A nanobody against a bacterial transcriptional regulator

The binder covers one face of a helix, the end of a second helix and the loop that follows. This surface, on a transcriptional regulator from Pseudomonadota, has a small hydrophobic center edged with charged side chains. The binder is a 114-residue nanobody.

Target sequence: MHLRTIWFASMQSLAEMLSDENRALLRVIADTKPDSISALAKTTGQKSGELRRTLKKMSNCGVVELQRGRNHLRPVAKAVEFRIVILDSG

Starting nanobody: DVQLQESGGGLVQAGGSLRLSCAASGSTSSISWMGWWRQAPGKEREFVARIERSGRIYLADSVKGRFTISIDSAENTLALQMNRLKPEDTAVYYCFAVASGLYWGQGTQVTVSS

Numbering runs sequentially along each chain, without an antibody scheme. The first helix contributes D20 through T32, the second ends with T43 and T44, and the loop carries G45 through K47. Every structure here, and every gain, loss or tie, is computed rather than measured. Each variant is built on the working design, the best so far, and compared with it. Swaps are always in the binder.

1. The first swap is W33->F in CDR1, where the tryptophan lies against the target's A24, L25, V28 and T44. Predicted binding deteriorates sharply, and the variant cannot be placed reliably on the target. Phenylalanine is aromatic too, but its smaller ring probably cannot span both helices as the indole does. The starting sequence remains the working design.

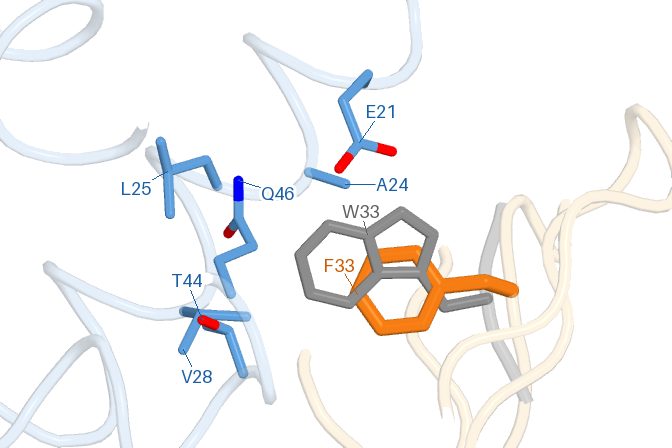
W33->F overlaid on the earlier pose near A24, L25, V28 and T44, with the old side chain gray, the new one orange and target residues blue. Dashes in these pictures mark polar contacts in a single prediction; the discussion ignores those that don't recur across predictions.

2. S100->R changes a CDR3 serine that makes a backbone hydrogen bond to the target's R27. The swap renders the binder no more or less sticky in the prediction. Arginine keeps that bond, and the binder's A99 adds a backbone bond to R27. A main-chain contact plausibly cares little about the side chain. Serine stays.

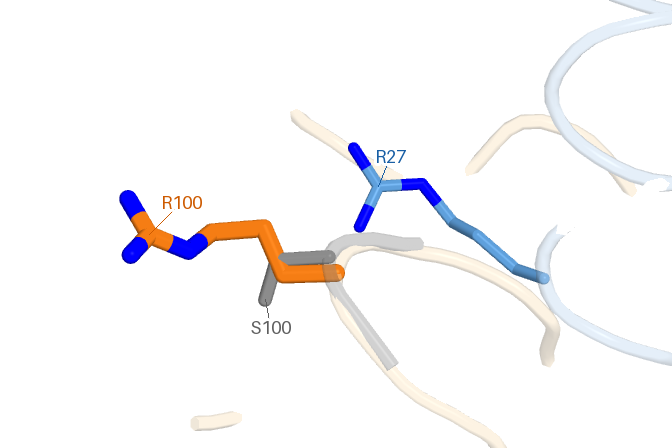
S100->R beside the target's R27.

3. W33->N/R50->Q/V98->Q alters the tryptophan, a CDR2 arginine bonded to the backbone of the target's T44, and a CDR3 valine resting against the target's A24, R27 and V28. It would seem that this leaves predicted affinity far lower, with no dependable binding arrangement. Polar amides are poor partners for a hydrophobic patch, though the blame cannot be divided among the swaps. None is kept.

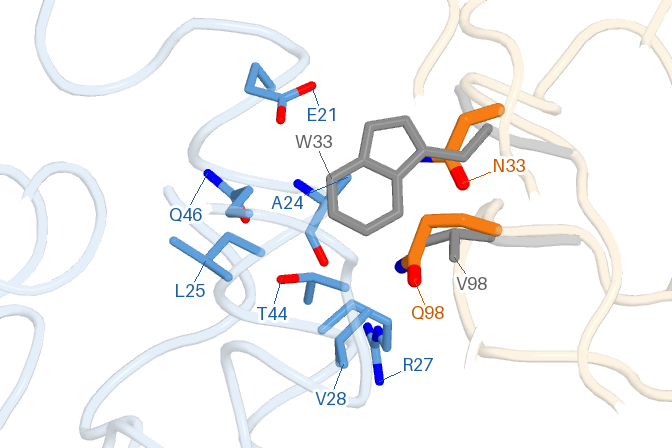
W33->N and V98->Q overlaid on the earlier pose near A24, L25, R27, V28 and T44.

4. W33->A trims the side chain covering the target's A24, L25, V28 and T44 to a methyl group. The binder is predicted to bind much less tightly, and its position on the target becomes uncertain. Together with the phenylalanine result, this suggests that the patch needs the full breadth of tryptophan, which stays.

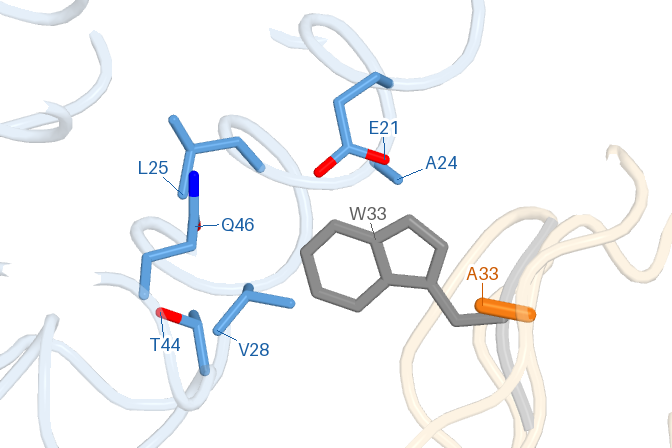
W33->A overlaid on the earlier pose near A24, L25, V28 and T44.

5. L102->Q replaces a CDR3 leucine that leans on the target's D31 and makes a backbone hydrogen bond to it. Here modelled binding gets much worse, and no trustworthy complex emerges. Glutamine could in principle make the same backbone bond, so leucine's shape and nonpolar character probably matter, perhaps by holding the loop in place. Leucine is retained.

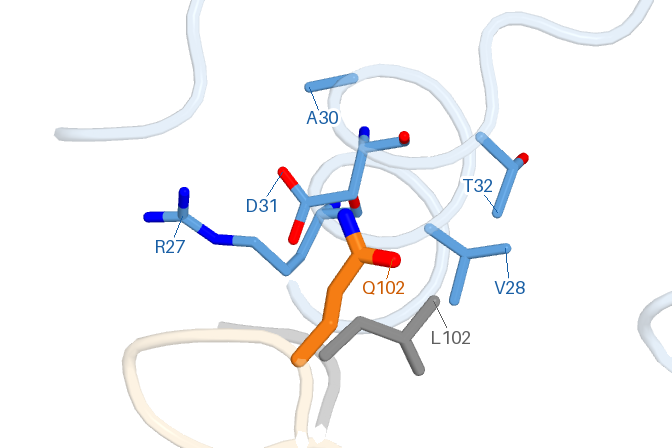
L102->Q overlaid on the earlier pose near V28, D31 and T32.

6. M34->V changes the CDR1 neighbor of the tryptophan, a methionine with no persistent target contact. In terms of predicted binding, this is an improvement. Valine makes no persistent contact either, but the binder's R53 now forms a salt bridge with the target's D20. Position 34 usually points into a nanobody's core, so the effect may be an indirect adjustment of the loops. This becomes the working design.

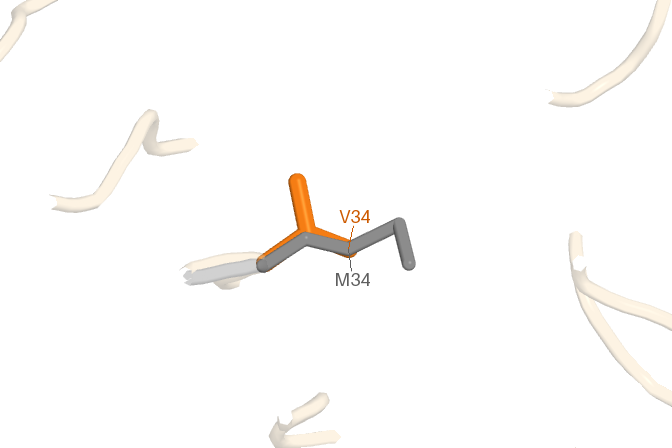
M34->V, with no target residue close enough to be drawn.

7. G101->S adds a side chain to a CDR3 glycine that only grazes the target's D31. Predicted binding remains comparable. The serine does hydrogen bond to D31, but an exposed bond of this kind may gain little over the bonds to water it replaces. The working design keeps glycine.

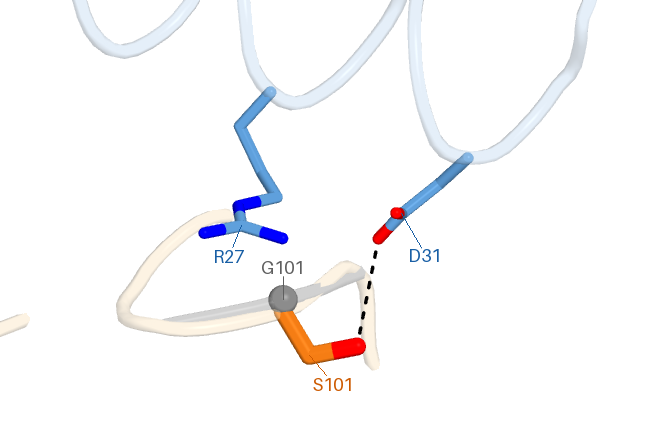
G101->S near the target's R27 and D31.

8. R50->M/R53->T/S100->R touches both CDR2 and CDR3. In the working design, R50 pairs with the target's E21 as well as the T44 backbone, R53 pairs with D20, and S100 has its backbone bond to R27. The combination renders the binder far less sticky in the prediction, without a credible docking position. S100->R was harmless alone, so suspicion falls on removing the arginines that face the acidic residues. The variant is dropped.

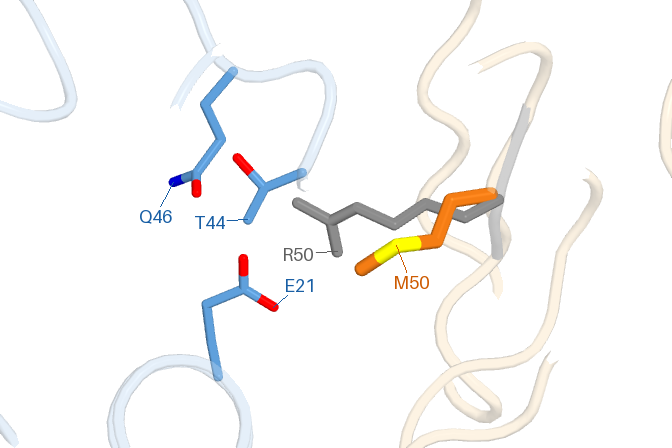
R50->M overlaid on the earlier pose near E21, T44 and Q46.

9. R50->F/Y58->D/G101->N replaces the arginine linking the target's E21 and T44, a CDR2 tyrosine lying against the target's Q46, and the glycine skimming D31. Computed affinity ends up far lower, and the complex is no longer well defined. Phenylalanine can make neither of the arginine's polar links, a plausible cause, although the other swaps may contribute. Nothing carries forward.

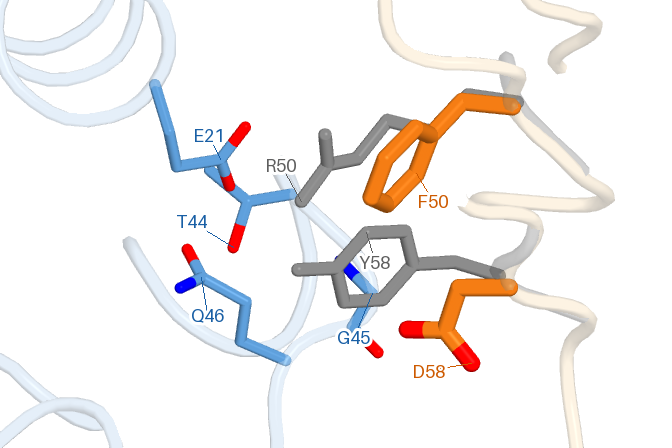
R50->F and Y58->D overlaid on the earlier pose near E21, T44, G45 and Q46.

10. R50->N changes only the arginine that reaches the target's E21 and T44 backbone. The binder is expected to bind much less tightly, and again cannot be positioned with confidence. Asparagine can donate hydrogen bonds but is short and neutral, so length and positive charge probably count here. Losing this arginine could alone account for the earlier combinations that removed it. R50 stays.

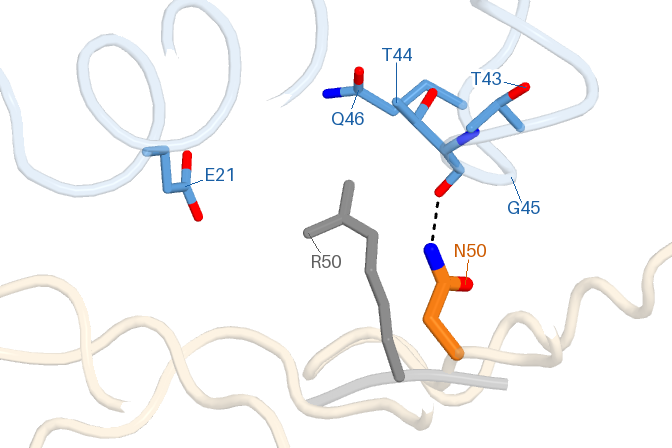
R50->N near the target's E21, T43, T44, G45 and Q46.

11. S32->L/Y58->H/G101->S involves a CDR1 serine that brushes the target's D20 and A24, the tyrosine against Q46, and the glycine near D31. With these swaps, predicted binding gets better. L32 settles against D20, R23 and A24, S101 hydrogen bonds to D31, and H58 has no lasting contact. The binder's R56 trades a salt bridge with the target's E50 for one with E21, while its R53 comes near the like-charged R23. Since G101->S alone was neutral, leucine's added packing is an attractive explanation, but no variant isolates it. All three swaps enter the working design.

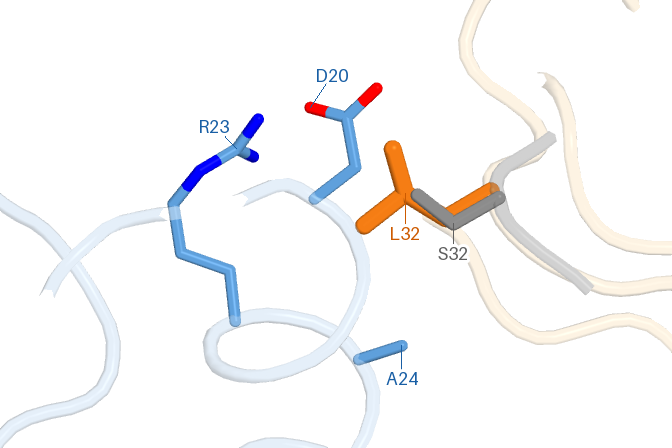
S32->L beside the target's D20, R23 and A24.

12. R56->N replaces the CDR2 arginine that has just paired with the target's E21. For predicted binding, this is neither a gain nor a loss. Asparagine makes no stable contact, so the salt bridge seems dispensable, as exposed pairs at the rim of an interface often are. The working design is unchanged.

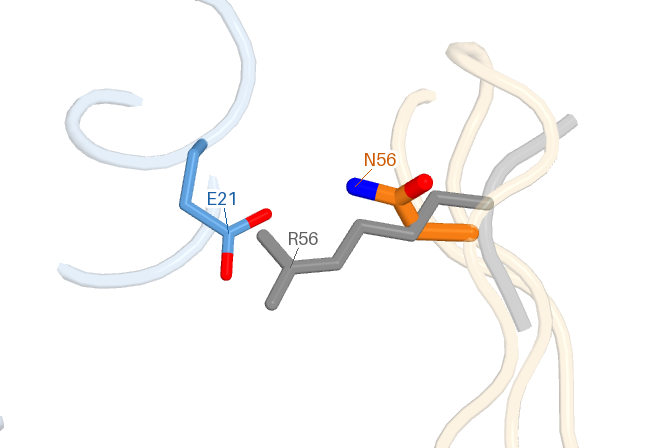
R56->N near the target's E21.

13. L102->F puts an aromatic ring in place of the leucine that rests on the target's D31 and bonds to it through the backbone. Modelled binding deteriorates greatly. Yet phenylalanine keeps both interactions and also reaches the target's V28 and T32, so the contacts do not explain the loss. With glutamine also disfavored, the site may need a nonpolar side chain of about leucine's size and shape. Leucine stays.

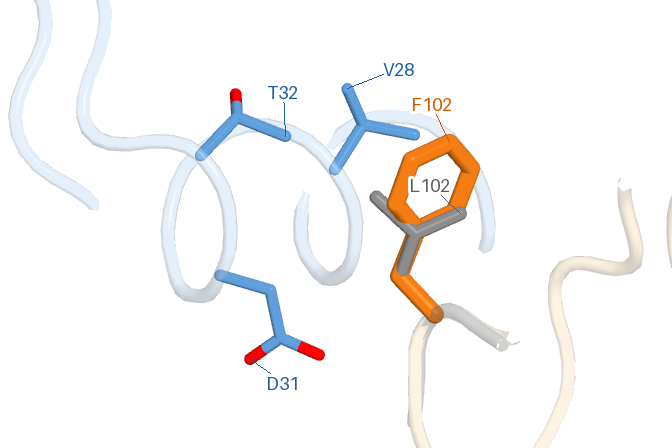
L102->F beside the target's V28, D31 and T32.

14. R50->K exchanges one positive residue for another. In the current working design, the arginine's steady contact is its hydrogen bond to the target's T44 backbone. The swap renders the binder less sticky in the prediction. Lysine keeps that bond and adds one to Q46, while the binder's R56 regains its bridge to the target's E50. Lysine's length and charge may preserve the pose, but arginine's flat guanidinium group seems to fit better and is kept.

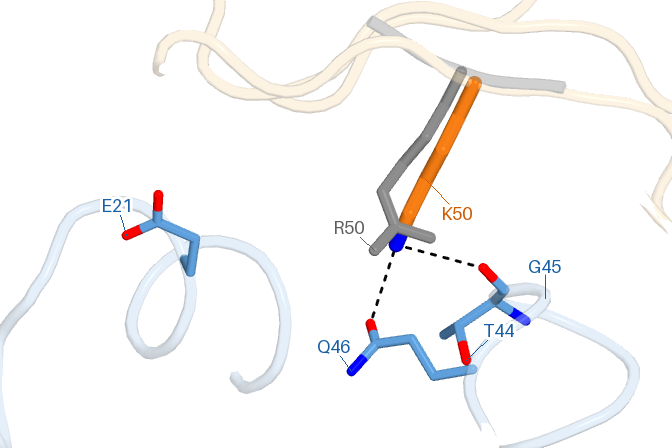
R50->K near the target's E21, T44, G45 and Q46.

15. L32->Y enlarges the leucine lying against the target's D20, R23 and A24. It would seem that this leaves predicted affinity lower. Tyrosine touches the same residues and adds a hydrogen bond to R23, so the contacts offer no clear cause. A rigid ring may simply sit less comfortably against this helix. L32 remains.

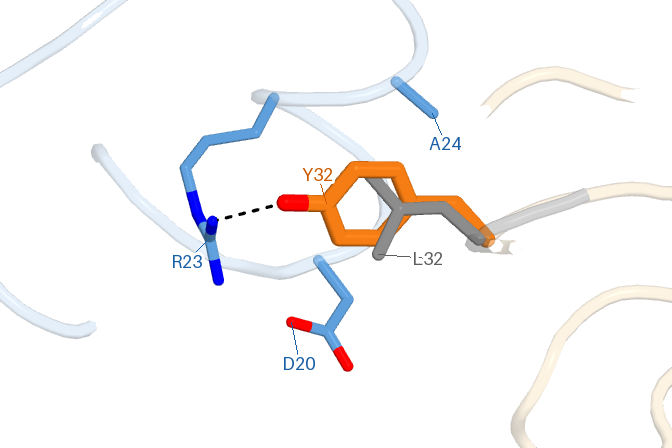
L32->Y beside the target's D20, R23 and A24.

16. E52->G removes a CDR2 glutamate that sits close to the target's E21, one negative charge facing another. The binder is predicted to bind more tightly. Glycine hardly touches E21, which now takes a hydrogen bond from the binder's W33 and a salt bridge from R50, and loses its bridge to R56. The binder's R53 also rests against the target's D20. The swap probably both relieves repulsion and gives E21 room to meet better partners. This is the new working design.

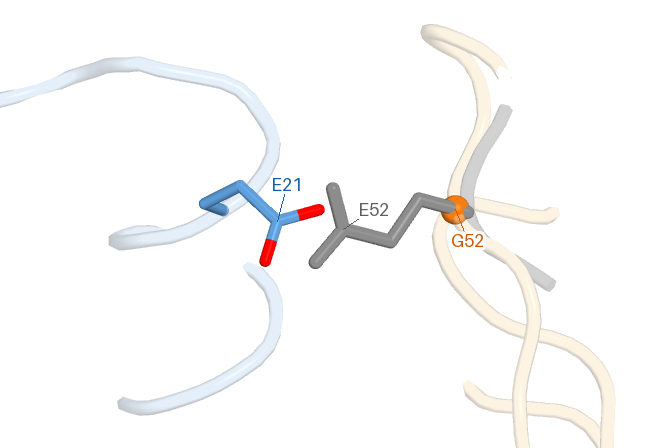
E52->G near the target's E21.

17. G52->Y puts a large, uncharged side chain where glycine has only slight contact with the target's E21. This time predicted binding gets much worse. Tyrosine presses against E21 and the binder's R56 pairs with it again, but W33 loses its hydrogen bond to E21 and its packing against E21 and L25. The ring appears to crowd the tryptophan's contacts, suggesting that space matters here beyond the absence of negative charge. Glycine stays.

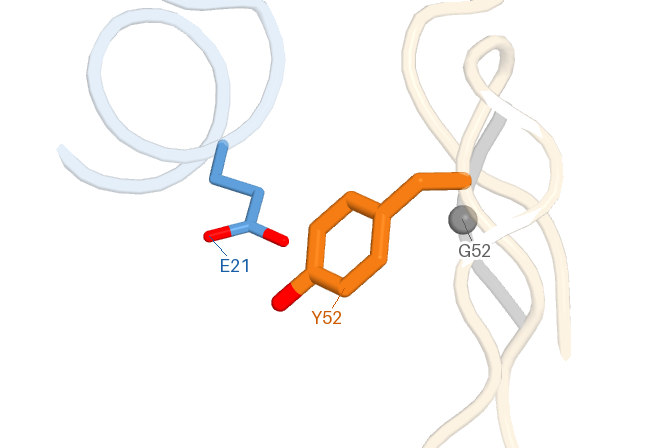
G52->Y beside the target's E21.

18. S100->T adds a methyl group to the serine with the backbone bond to the target's R27. Predicted binding is neither a step forward nor a step back. The bond persists, as it did with arginine. The binder's framework residues D61 and K64 lose, respectively, a salt bridge and a like-charge approach to the target's K47, changes that may offset each other. Serine is kept.

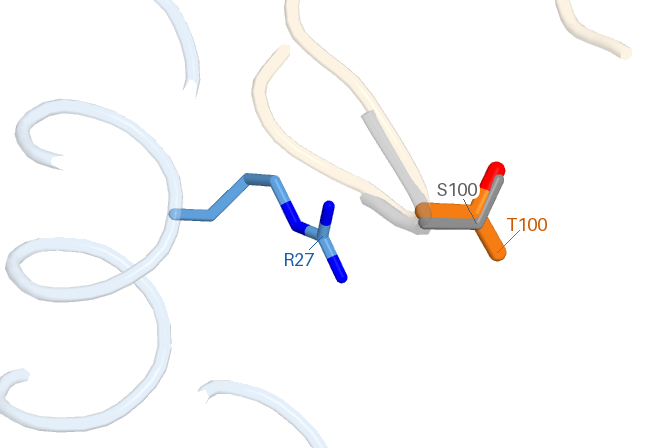
S100->T beside the target's R27.

The best design overall is variant 16, which carries S32->L/M34->V/E52->G/Y58->H/G101->S. It is predicted to bind far better than the starting nanobody, and its modelled interface is well defined.

Final nanobody: DVQLQESGGGLVQAGGSLRLSCAASGSTSSILWVGWWRQAPGKEREFVARIGRSGRIHLADSVKGRFTISIDSAENTLALQMNRLKPEDTAVYYCFAVASSLYWGQGTQVTVSS

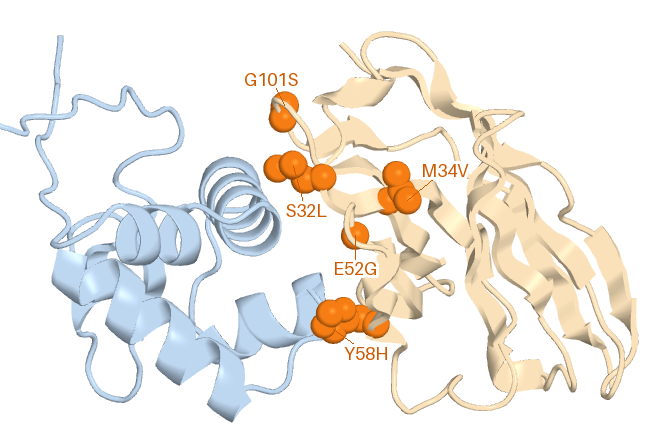
The final complex, with the target pale blue, the binder pale orange and side chains that differ from the start as orange spheres.

For this target, the predictions favor tryptophan at binder position 33, covering the target's A24, L25, V28 and T44 and bonding to E21. They favor arginine at 50, between E21 and the T44 backbone, and glycine at 52 to leave room beside E21. Leucine is preferred at 102 against D31, and over tyrosine at 32 against D20, R23 and A24. Valine at 34 seems to help indirectly. The binder's W37 and F47 cover the end of the second helix, V98 meets the first, and R53 pairs with D20, though none of these is tested alone. Binder positions 56, 100 and 101 tolerate the single swaps tried.

The predictions argue against shrinking W33, replacing R50 even with lysine, placing an acidic or bulky residue at 52, putting the tested aromatic rings at 32 or 102, and making 102 polar. An extra hydrogen bond or a broader contact does not by itself bring better predicted binding on this surface.